Q: The target is an HTH araC/xylS-type domain-containing protein from Emticicia aquatilis.

Target sequence: MRGCVHVIPEINDINVLPQAFRGTTYDYWHSIIEDYISVKMPYLNMNFNANEMASDLSISKQKLLTILKYVYRMDFVEFVNRHRVYYFLELSNDKTFSSLHVEYQALRVGFYNKSDFHYHFRKYMNSLPPLNISQD

Starting minibinder: MTKEEKKEKKYEKMLKKVEKLAEKYKKKGLSGEEAEAILGEAAINAEDEIDFDMDEKAEEELEKAEEKLDKMLQ

Structure prediction before any mutation:
């Protein structure tokens, strides 16, 4: 398991990059983004968007999309929705969460509605989520 | 044109060059995963150099990547 990745010194100052961090681009950005995601969990906000993520990281939107393409091999929409699906799975063993109607489960992890959740869940997990057998 | 808009155009041009290199080496039979890793590193490093107005060093990143890919074909 990797050690904790550190916040970019002067993350607001996009014009300064310490010389020591050049040449380690993958590990550097992977660590920065993993820390950002784990601390802020921005994907839980259904309105989270690429401009907001780029602003939070103090980089241009174009640079963010390049990082996601090469470090994560996905676009922004896939990146966000994969995190929502994985968080759903993490919560699925919690009795309070699993007792919620699926519409509320979807909202709690950042999806707009049940249909949005089912679409992304099937797309990334190659299966449908467990059905709520108590619905009318 | 603002400084940010000017940099955005430089990123766009650089990424098009990376895509052309990716297509070139894919047609030569290089592994997509390893070639993609080399090109991705170059793209991100070149964008960092553009951020610091080091356009010549940004081009050097693409040249280094091309050299690595050429060695893989040997």
């Amino acid at each position: 398991m990797r050690g904790c990745v550190h916040v970019i010194p002067e993350i607001n100052d996009i014009n300064v990059l310490p010389q020591a961090f050049r040449g380690t681009t993958y590990d550097y950005w992977h660590s920065i983004i993993e820390d950002y995601i784990s601390v802020k969990m921005p994907y839980l906000n259904m309105n989270f968007n690429a401009n907001e993520m780029a602003s939070d990281l103090s980089i241009s939107k174009q640079k963010l999309l390049t990082i996601l393409k090469y470090v994560y091999r996905m676009d922004f929409v896939e990146f966000v929705n994969r995190h929502r699906v994985y968080y759903f799975l993490e919560l699925s063993n919690d009795k309070t969460f699993s007792s919620l109607h699926v519409e509320y489960q979807a909202l709690r992890v950042g999806f707009y509605n049940k249909s949005d959740f089912h679409y992304h869940f099937r797309k990334y997990m190659n299966s449908l989520p467990p059905l709520n057998i108590s619905q009318d | 044109m603002t400084k940010e808009e000017k940099k955005e155009k430089k990123y766009e041009k650089m990424l098009k060059k990376v895509e052309k290199l990716a297509e070139k080496y894919k047609k030569k039979g290089l592994s997509g995963e390893e070639a993609e890793a080399i090109l991705g590193e170059a793209a991100i490093n070149a964008e960092d150099e553009i951020d610091f107005d080091m356009d010549e060093k940004a081009e050097e990143e693409l040249e280094k990547a091309e050299e690595k890919l050429d060695k893989m074909l040997q």

A: All structures and outcomes here are computed predictions, plausible but untested by measurement.

Q: Binder E47, in helix 2, hydrogen-bonds to and rests against target T66. Is the E47->R variant predicted to bind more tightly or more loosely than the parent sequence?

A: More loosely, so E47 stays. No reliable bound arrangement emerges. Arginine may be repelled by the nearby positive charge of target K63.

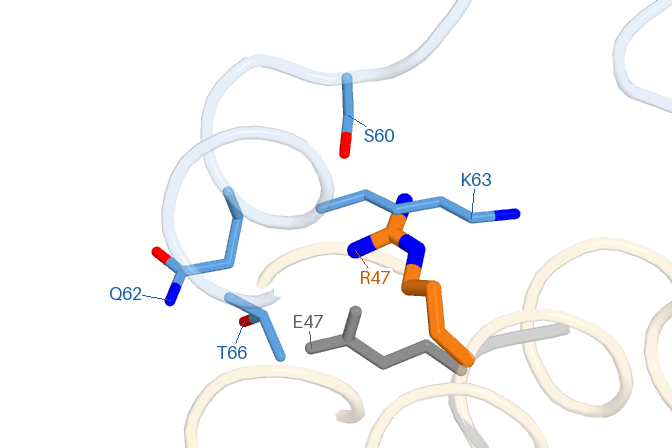
E47->R overlaid on the parent's pose, with the old side chain gray, the new one orange, and target S60, Q62, K63 and T66 blue. In every panel, a dashed line is a polar contact in that particular model; a bond that most other predictions lack is treated as absent in the text.

Q: Binder D48, next along, forms a salt bridge with target K63. Does D48->L compromise recognition?

A: Yes, predicted recognition suffers, and D48 stays. The binder's placement becomes uncertain, perhaps because leucine offers the lysine no charged partner.

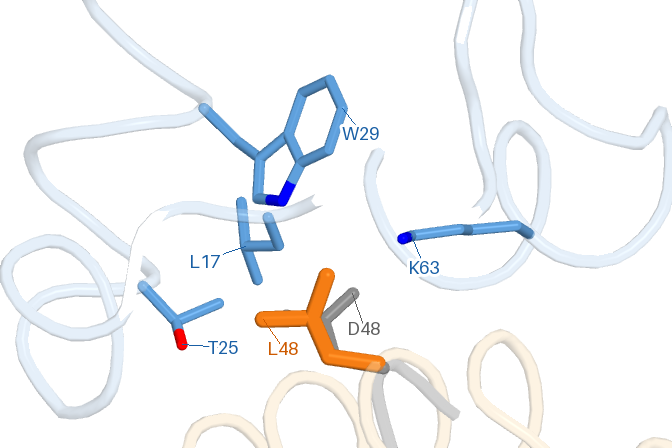
D48->L overlaid on the parent's pose, near target T25, W29 and K63.

Q: Binder M14, in helix 1, has no consistent target contact. Would the M14->R variant bind less well?

A: No, it is predicted to bind far better, and becomes the parent sequence. R14 has no consistent contact either. Binder Y11 gains hydrogen bonds to target T66, while binder E47 loses its own and salt bridges to target K63 and K69 disappear. The benefit seems indirect, possibly through the seating of helix 1.

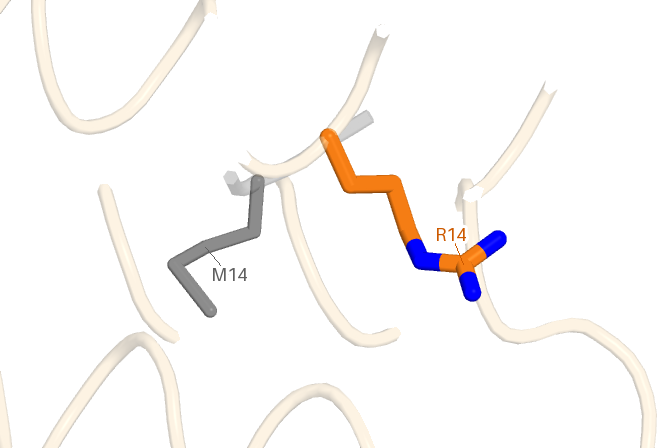
M14->R, with no target residue close enough to draw.

Q: Binder L15, in helix 1, grazes target T66 and Y70, and binder E36, in helix 2, pairs with target R73. Suppose L15->Y and E36->Q were present. Would this be a poorer binder?

A: Yes, a far poorer one by prediction, so neither is kept. Y15 lies against target K69 and Y70 and hydrogen-bonds to target R73, while Q36 makes a backbone hydrogen bond to target Y26. The R73 salt bridge goes, as do binder Y11's bonds to target T66. Tyrosine may displace helix 1, but either change could be responsible.

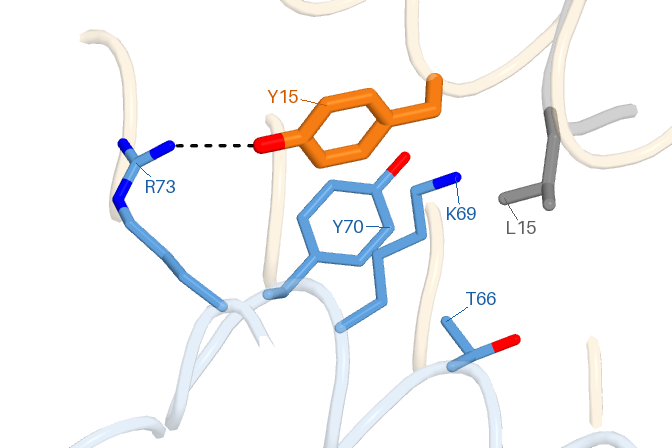
L15->Y beside target T66, K69, Y70 and R73.

Q: Binder E8, in helix 1, only brushes target K61 and Q62. Would E8->D be expected to raise or lower binding?

A: Neither; predicted binding is about the same, and the parent sequence stands. Binder E19 regains its salt bridge with target K69, but D8 keeps the same charge and marginal contacts, which probably explains the tie.

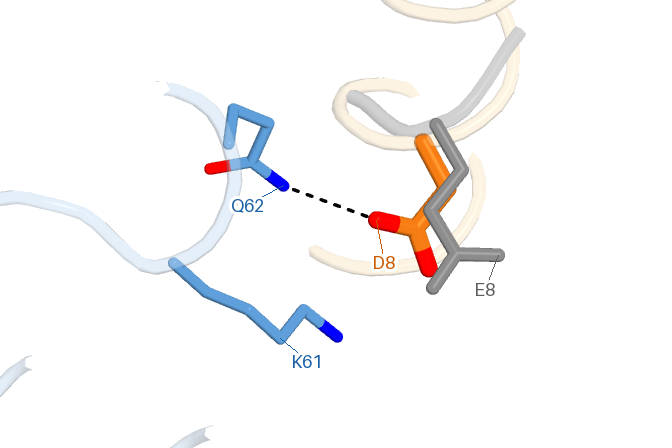
E8->D beside target K61 and Q62.

Q: Binder A22, also in helix 1, makes no lasting contact. What does A22->I together with E8->D do to affinity?

A: The pair raises predicted affinity, and both join the parent sequence. I22 rests against target Y70, D8 hydrogen-bonds to target Q62, and binder E19 engages target K69 and Y70. Since E8->D alone is neutral, isoleucine's reach to the aromatic ring is the likelier cause, though the changes may cooperate.

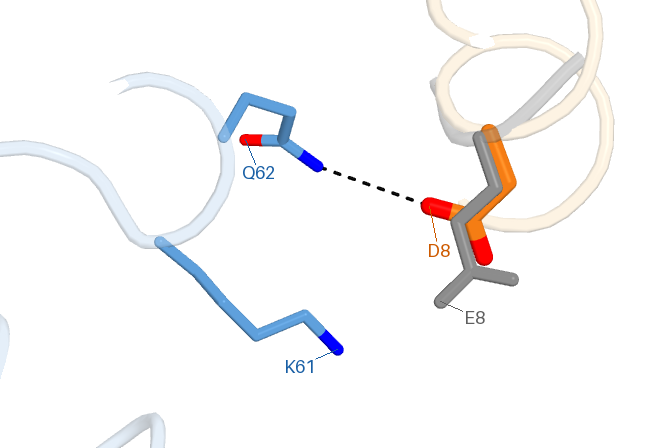
E8->D in the paired variant, beside target K61 and Q62.

Q: Binder I44, in helix 2, nestles among target T25, T66 and I67, with a backbone hydrogen bond to target K63. Does the I44->H variant bind more tightly or more loosely?

A: Far more loosely, the model predicts, so I44 stays. No dependable pose appears. A flat, polar ring probably fits poorly among these methyl-bearing side chains.

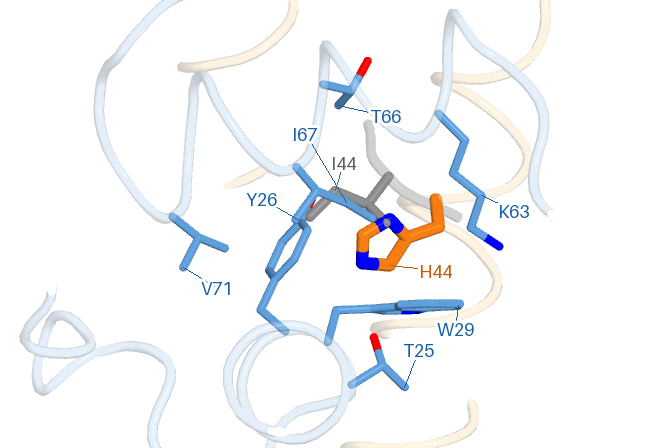
I44->H among target T25, K63, T66 and I67.

Q: Does I44->W, at that same packed position, compromise recognition?

A: Yes, severely in the prediction, and it is dropped. The pose is again uncertain. Tryptophan is hydrophobic but probably too bulky for the space.

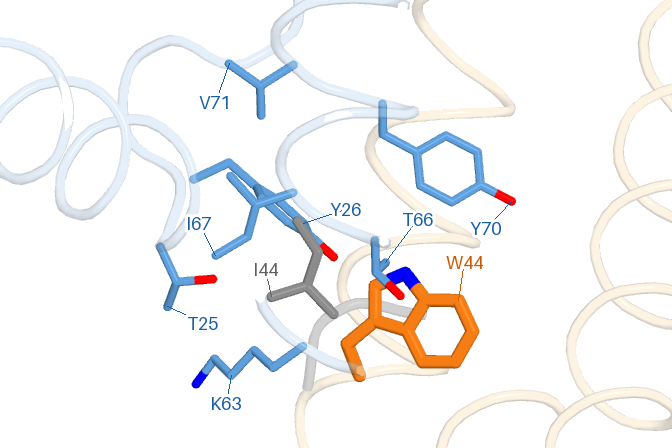
I44->W among target T25, T66, I67 and Y70.

Q: Binder E47 now leans on target Q62 and K63, a turn from binder I44. Would a variant with I44->L and E47->I bind less well?

A: Yes, it is expected to bind far less well, and neither is kept. L44 touches target Y26, K63, T66 and I67 but no longer T25, and I47 adds target T66. Binder D8 and Y11 lose hydrogen bonds. Altered packing may unseat helix 1, though the changes' effects cannot be separated.

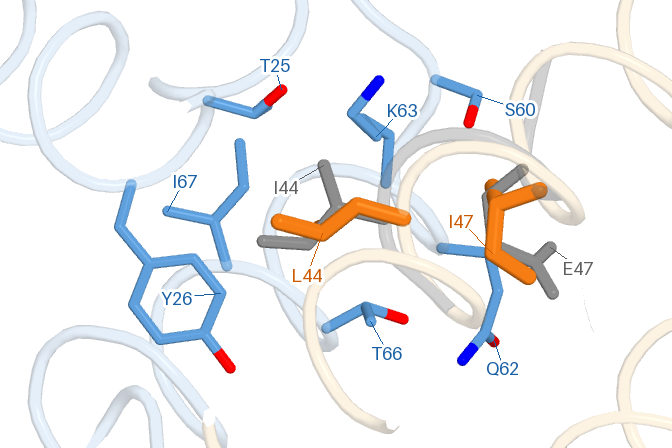
I44->L and E47->I near target Y26, Q62, K63, T66 and I67.

Q: Binder E49, in helix 2, touches target S60. With E49->D, would this become a poorer binder?

A: Yes, a poorer one as modelled, so the change is set aside. The shorter D49 has no stable target contact, although that alone does not establish the cause.

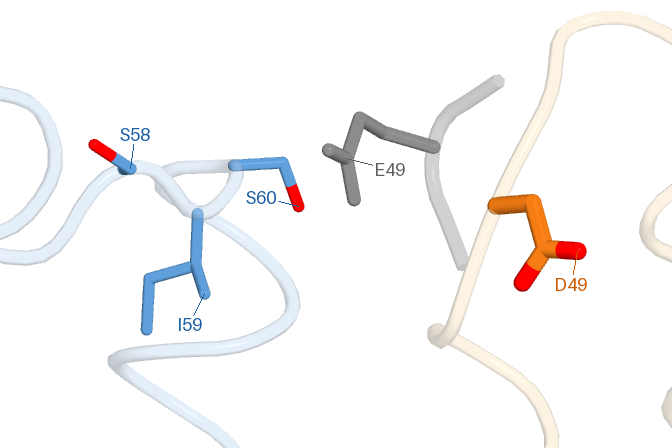
E49->D near target S58, I59 and S60.

Q: In helix 2, binder E33 touches target P18, while binder E36 pairs with target R73 and has a backbone bond to target Y26. Would E33->R with E36->A raise or lower binding?

A: Neither; expected binding is about level, and they are not adopted. A36 keeps the backbone bond but loses the salt bridge, and R33 brings a like charge near target R73. Binder I38 gains contact with target F21. Charge pairing here seems dispensable, or the new packing compensates.

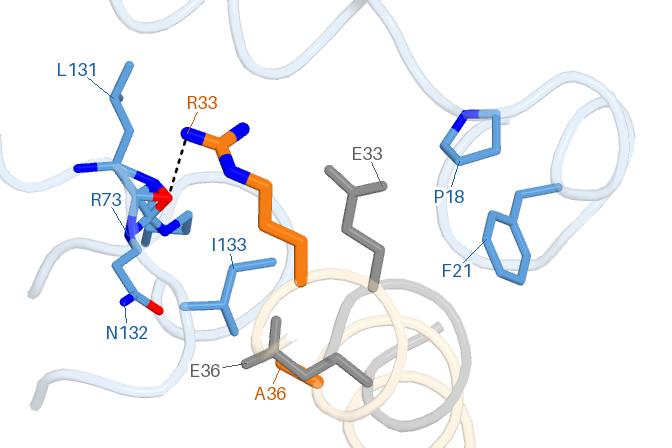
E33->R and E36->A near target P18, F21 and R73.

Q: Returning to binder E49 and its contact with target S60, what does E49->L do to affinity?

A: It raises computed affinity and enters the parent sequence. Like aspartate, leucine has no stable contact, so losing target S60 explains neither result. Some backbone hydrogen bonds go, but binder Y11 gains packing with target L65, and binder L15 and V18 with target Y70. Leucine favors helices and aspartate does not, which could account for both outcomes.

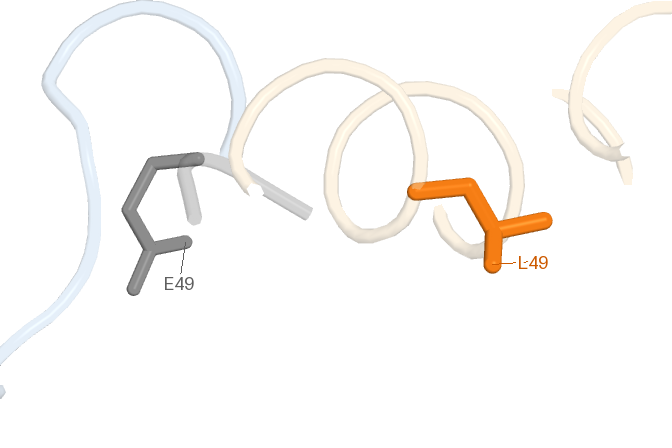
E49->L with the earlier binder overlaid on the new pose and no target residue close enough to draw.

Q: Binder I22 rests against target Y70. Is the I22->Y variant a tighter or looser binder than the parent sequence?

A: Looser, by prediction, so I22 stays. Y22 holds no consistent contact, and binder L15 and E19 lose interactions with target Y70. The larger ring probably fits this cluster less well.

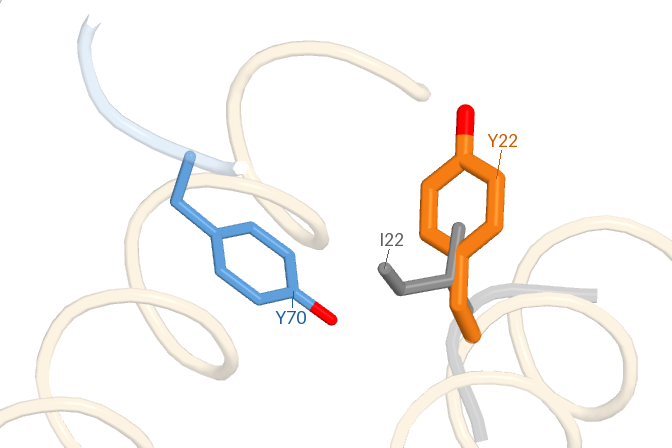
I22->Y beside target Y70.

Q: Binder Y11 lies against target Q62 and L65 and hydrogen-bonds to target T66. Does Y11->R, with I22->R beside target Y70, compromise recognition?

A: Yes, predicted recognition falls sharply, and both are dropped. R11 touches only target Q62, and R22 trades packing for a hydrogen bond to target Y70. Binder E4 and D8 lose their salt bridges with target K61. Helix 1 plausibly loosens at both ends, with each change's share unknown.

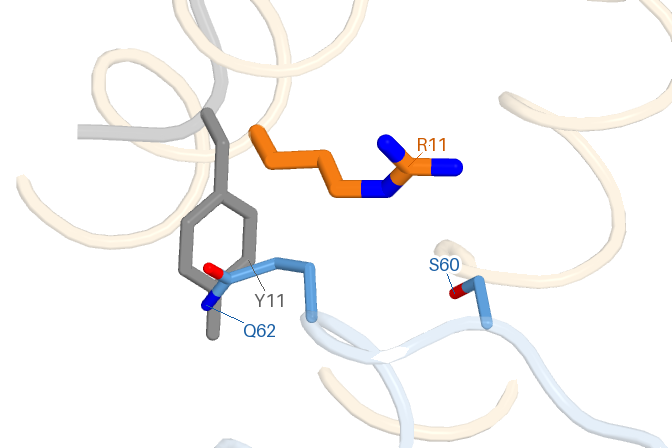
Y11->R near target S60 and Q62, with the earlier binder overlaid on the new pose.

Q: Binder E36 pairs with target R73, and binder A37 touches target F21. Would a variant with E36->W and A37->R bind less well?

A: No, about as well in the model, and the parent sequence stands. W36 lies against target Y70 and R73 and hydrogen-bonds to the former's backbone, while R37 makes a backbone bond to target Y26. Binder E33 takes over the salt bridge, so gains may balance losses.

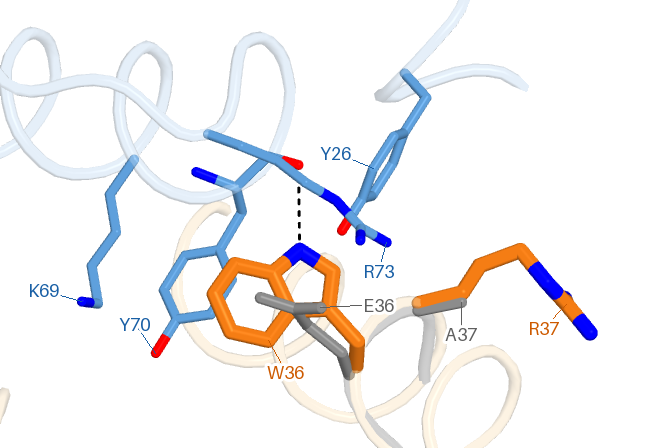
E36->W and A37->R near target Y26, Y70 and R73, with the earlier binder overlaid on the new pose.

Q: Binder R14 now skims target Q62, and binder D48 again pairs with target K63. Suppose R14->T and D48->W were present. Would binding be poorer?

A: Yes, predicted binding is far poorer, and neither is kept. The binder shifts, with W48 against target P18, T25 and Y28, and T14 making no lasting contact. Binder D51 pairs with target K63, but the salt bridges to target K61 break. Tryptophan may pull the binder out of position, and losing R14 may also matter.

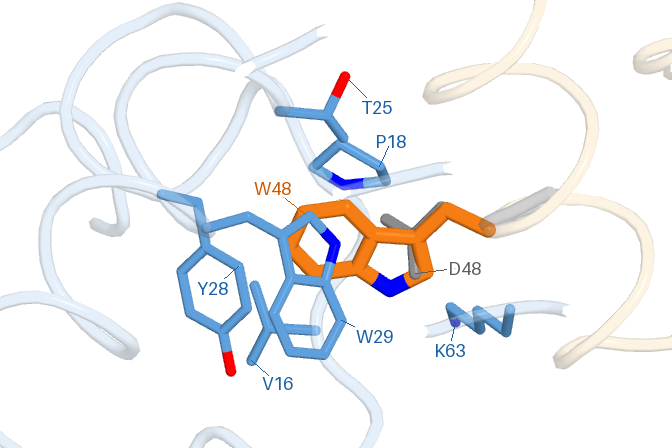
D48->W near target P18, T25, Y28 and K63, with the earlier binder overlaid on the new pose.

Q: Binder I44 still sits among target T25, T66 and I67. Would I44->K be expected to raise or lower binding?

A: Lower it greatly, according to the prediction, so I44 stays. No trustworthy pose results. Burying a charge in this snug site is probably costly.

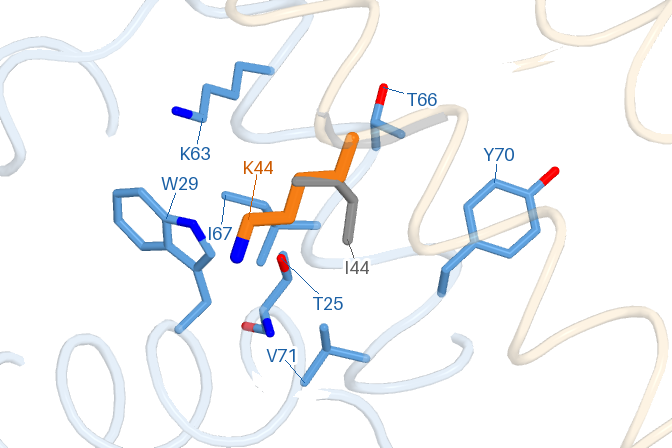
I44->K overlaid on the parent's pose, among target T25, K63, T66 and I67.

Q: Binder E19 pairs with target K69 and hydrogen-bonds to target Y70, while binder E41, in helix 2, hydrogen-bonds to target T25. What do E19->W and E41->L do to affinity?

A: They reduce predicted affinity and are not adopted. W19 has no consistent contact, while L41 lies against target T25 and Y26, with a backbone bond to the latter. Binder L15, V18 and A43 come away from target Y70. The glutamates' polar bonds may help align that packing, but neither change is isolated.

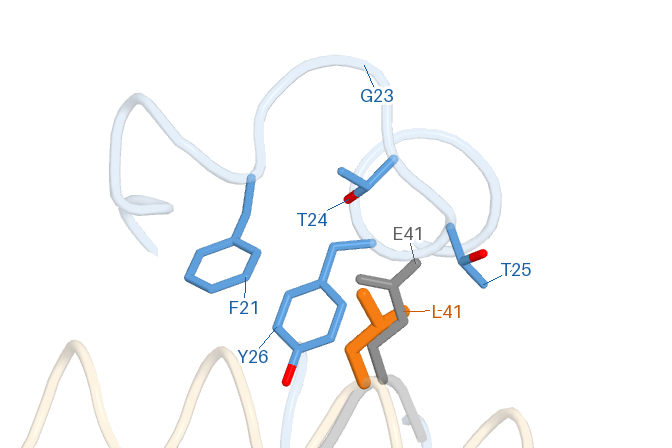
E41->L near target F21, T25 and Y26.

Q: Which variant ranks best overall?

A: The one carrying E8->D, M14->R, A22->I and E49->L. It has a confidently modelled interface and is predicted to bind far better than the start.

Its sequence: MTKEEKKDKKYEKRLKKVEKLIEKYKKKGLSGEEAEAILGEAAINAEDLIDFDMDEKAEEELEKAEEKLDKMLQ

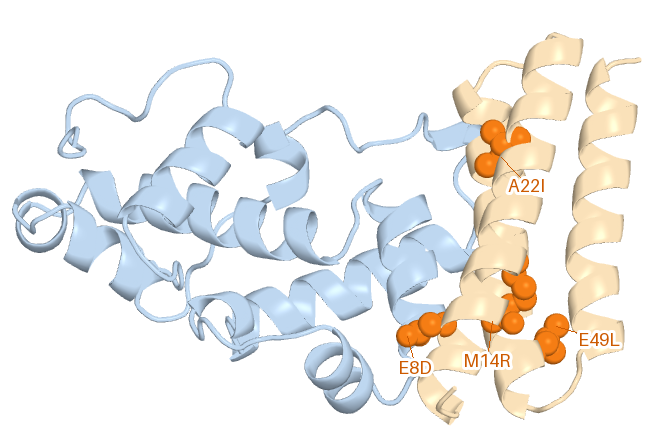
The whole final complex, with the target pale blue, the binder pale orange and side chains that differ from the start as orange spheres.

Q: What does this target want from a binder?

A: The predictions favor closely fitted hydrophobic packing bordered by acidic side chains. Binder I44 fits among target T25, T66 and I67, while the aliphatic binder residues L15, V18, I22 and A43 surround target Y70. Binder Y11 supplies both ring packing and hydrogen bonds to target T66. Around these, binder E4 and D8 pair with target K61, binder E19 with target K69, and binder E47 and D48 lie against target K63. Arginine at binder position 14 and leucine at 49 are favored, apparently indirectly, while 33, 36 and 37 tolerate the paired changes tried.

The predictions disfavor rings or a positive charge at binder position 44, tyrosine at 22, arginine at 47, hydrophobic replacements at 48 and aspartate at 49. They also suggest avoiding new contacts that come at the expense of binder Y11's hold on the target.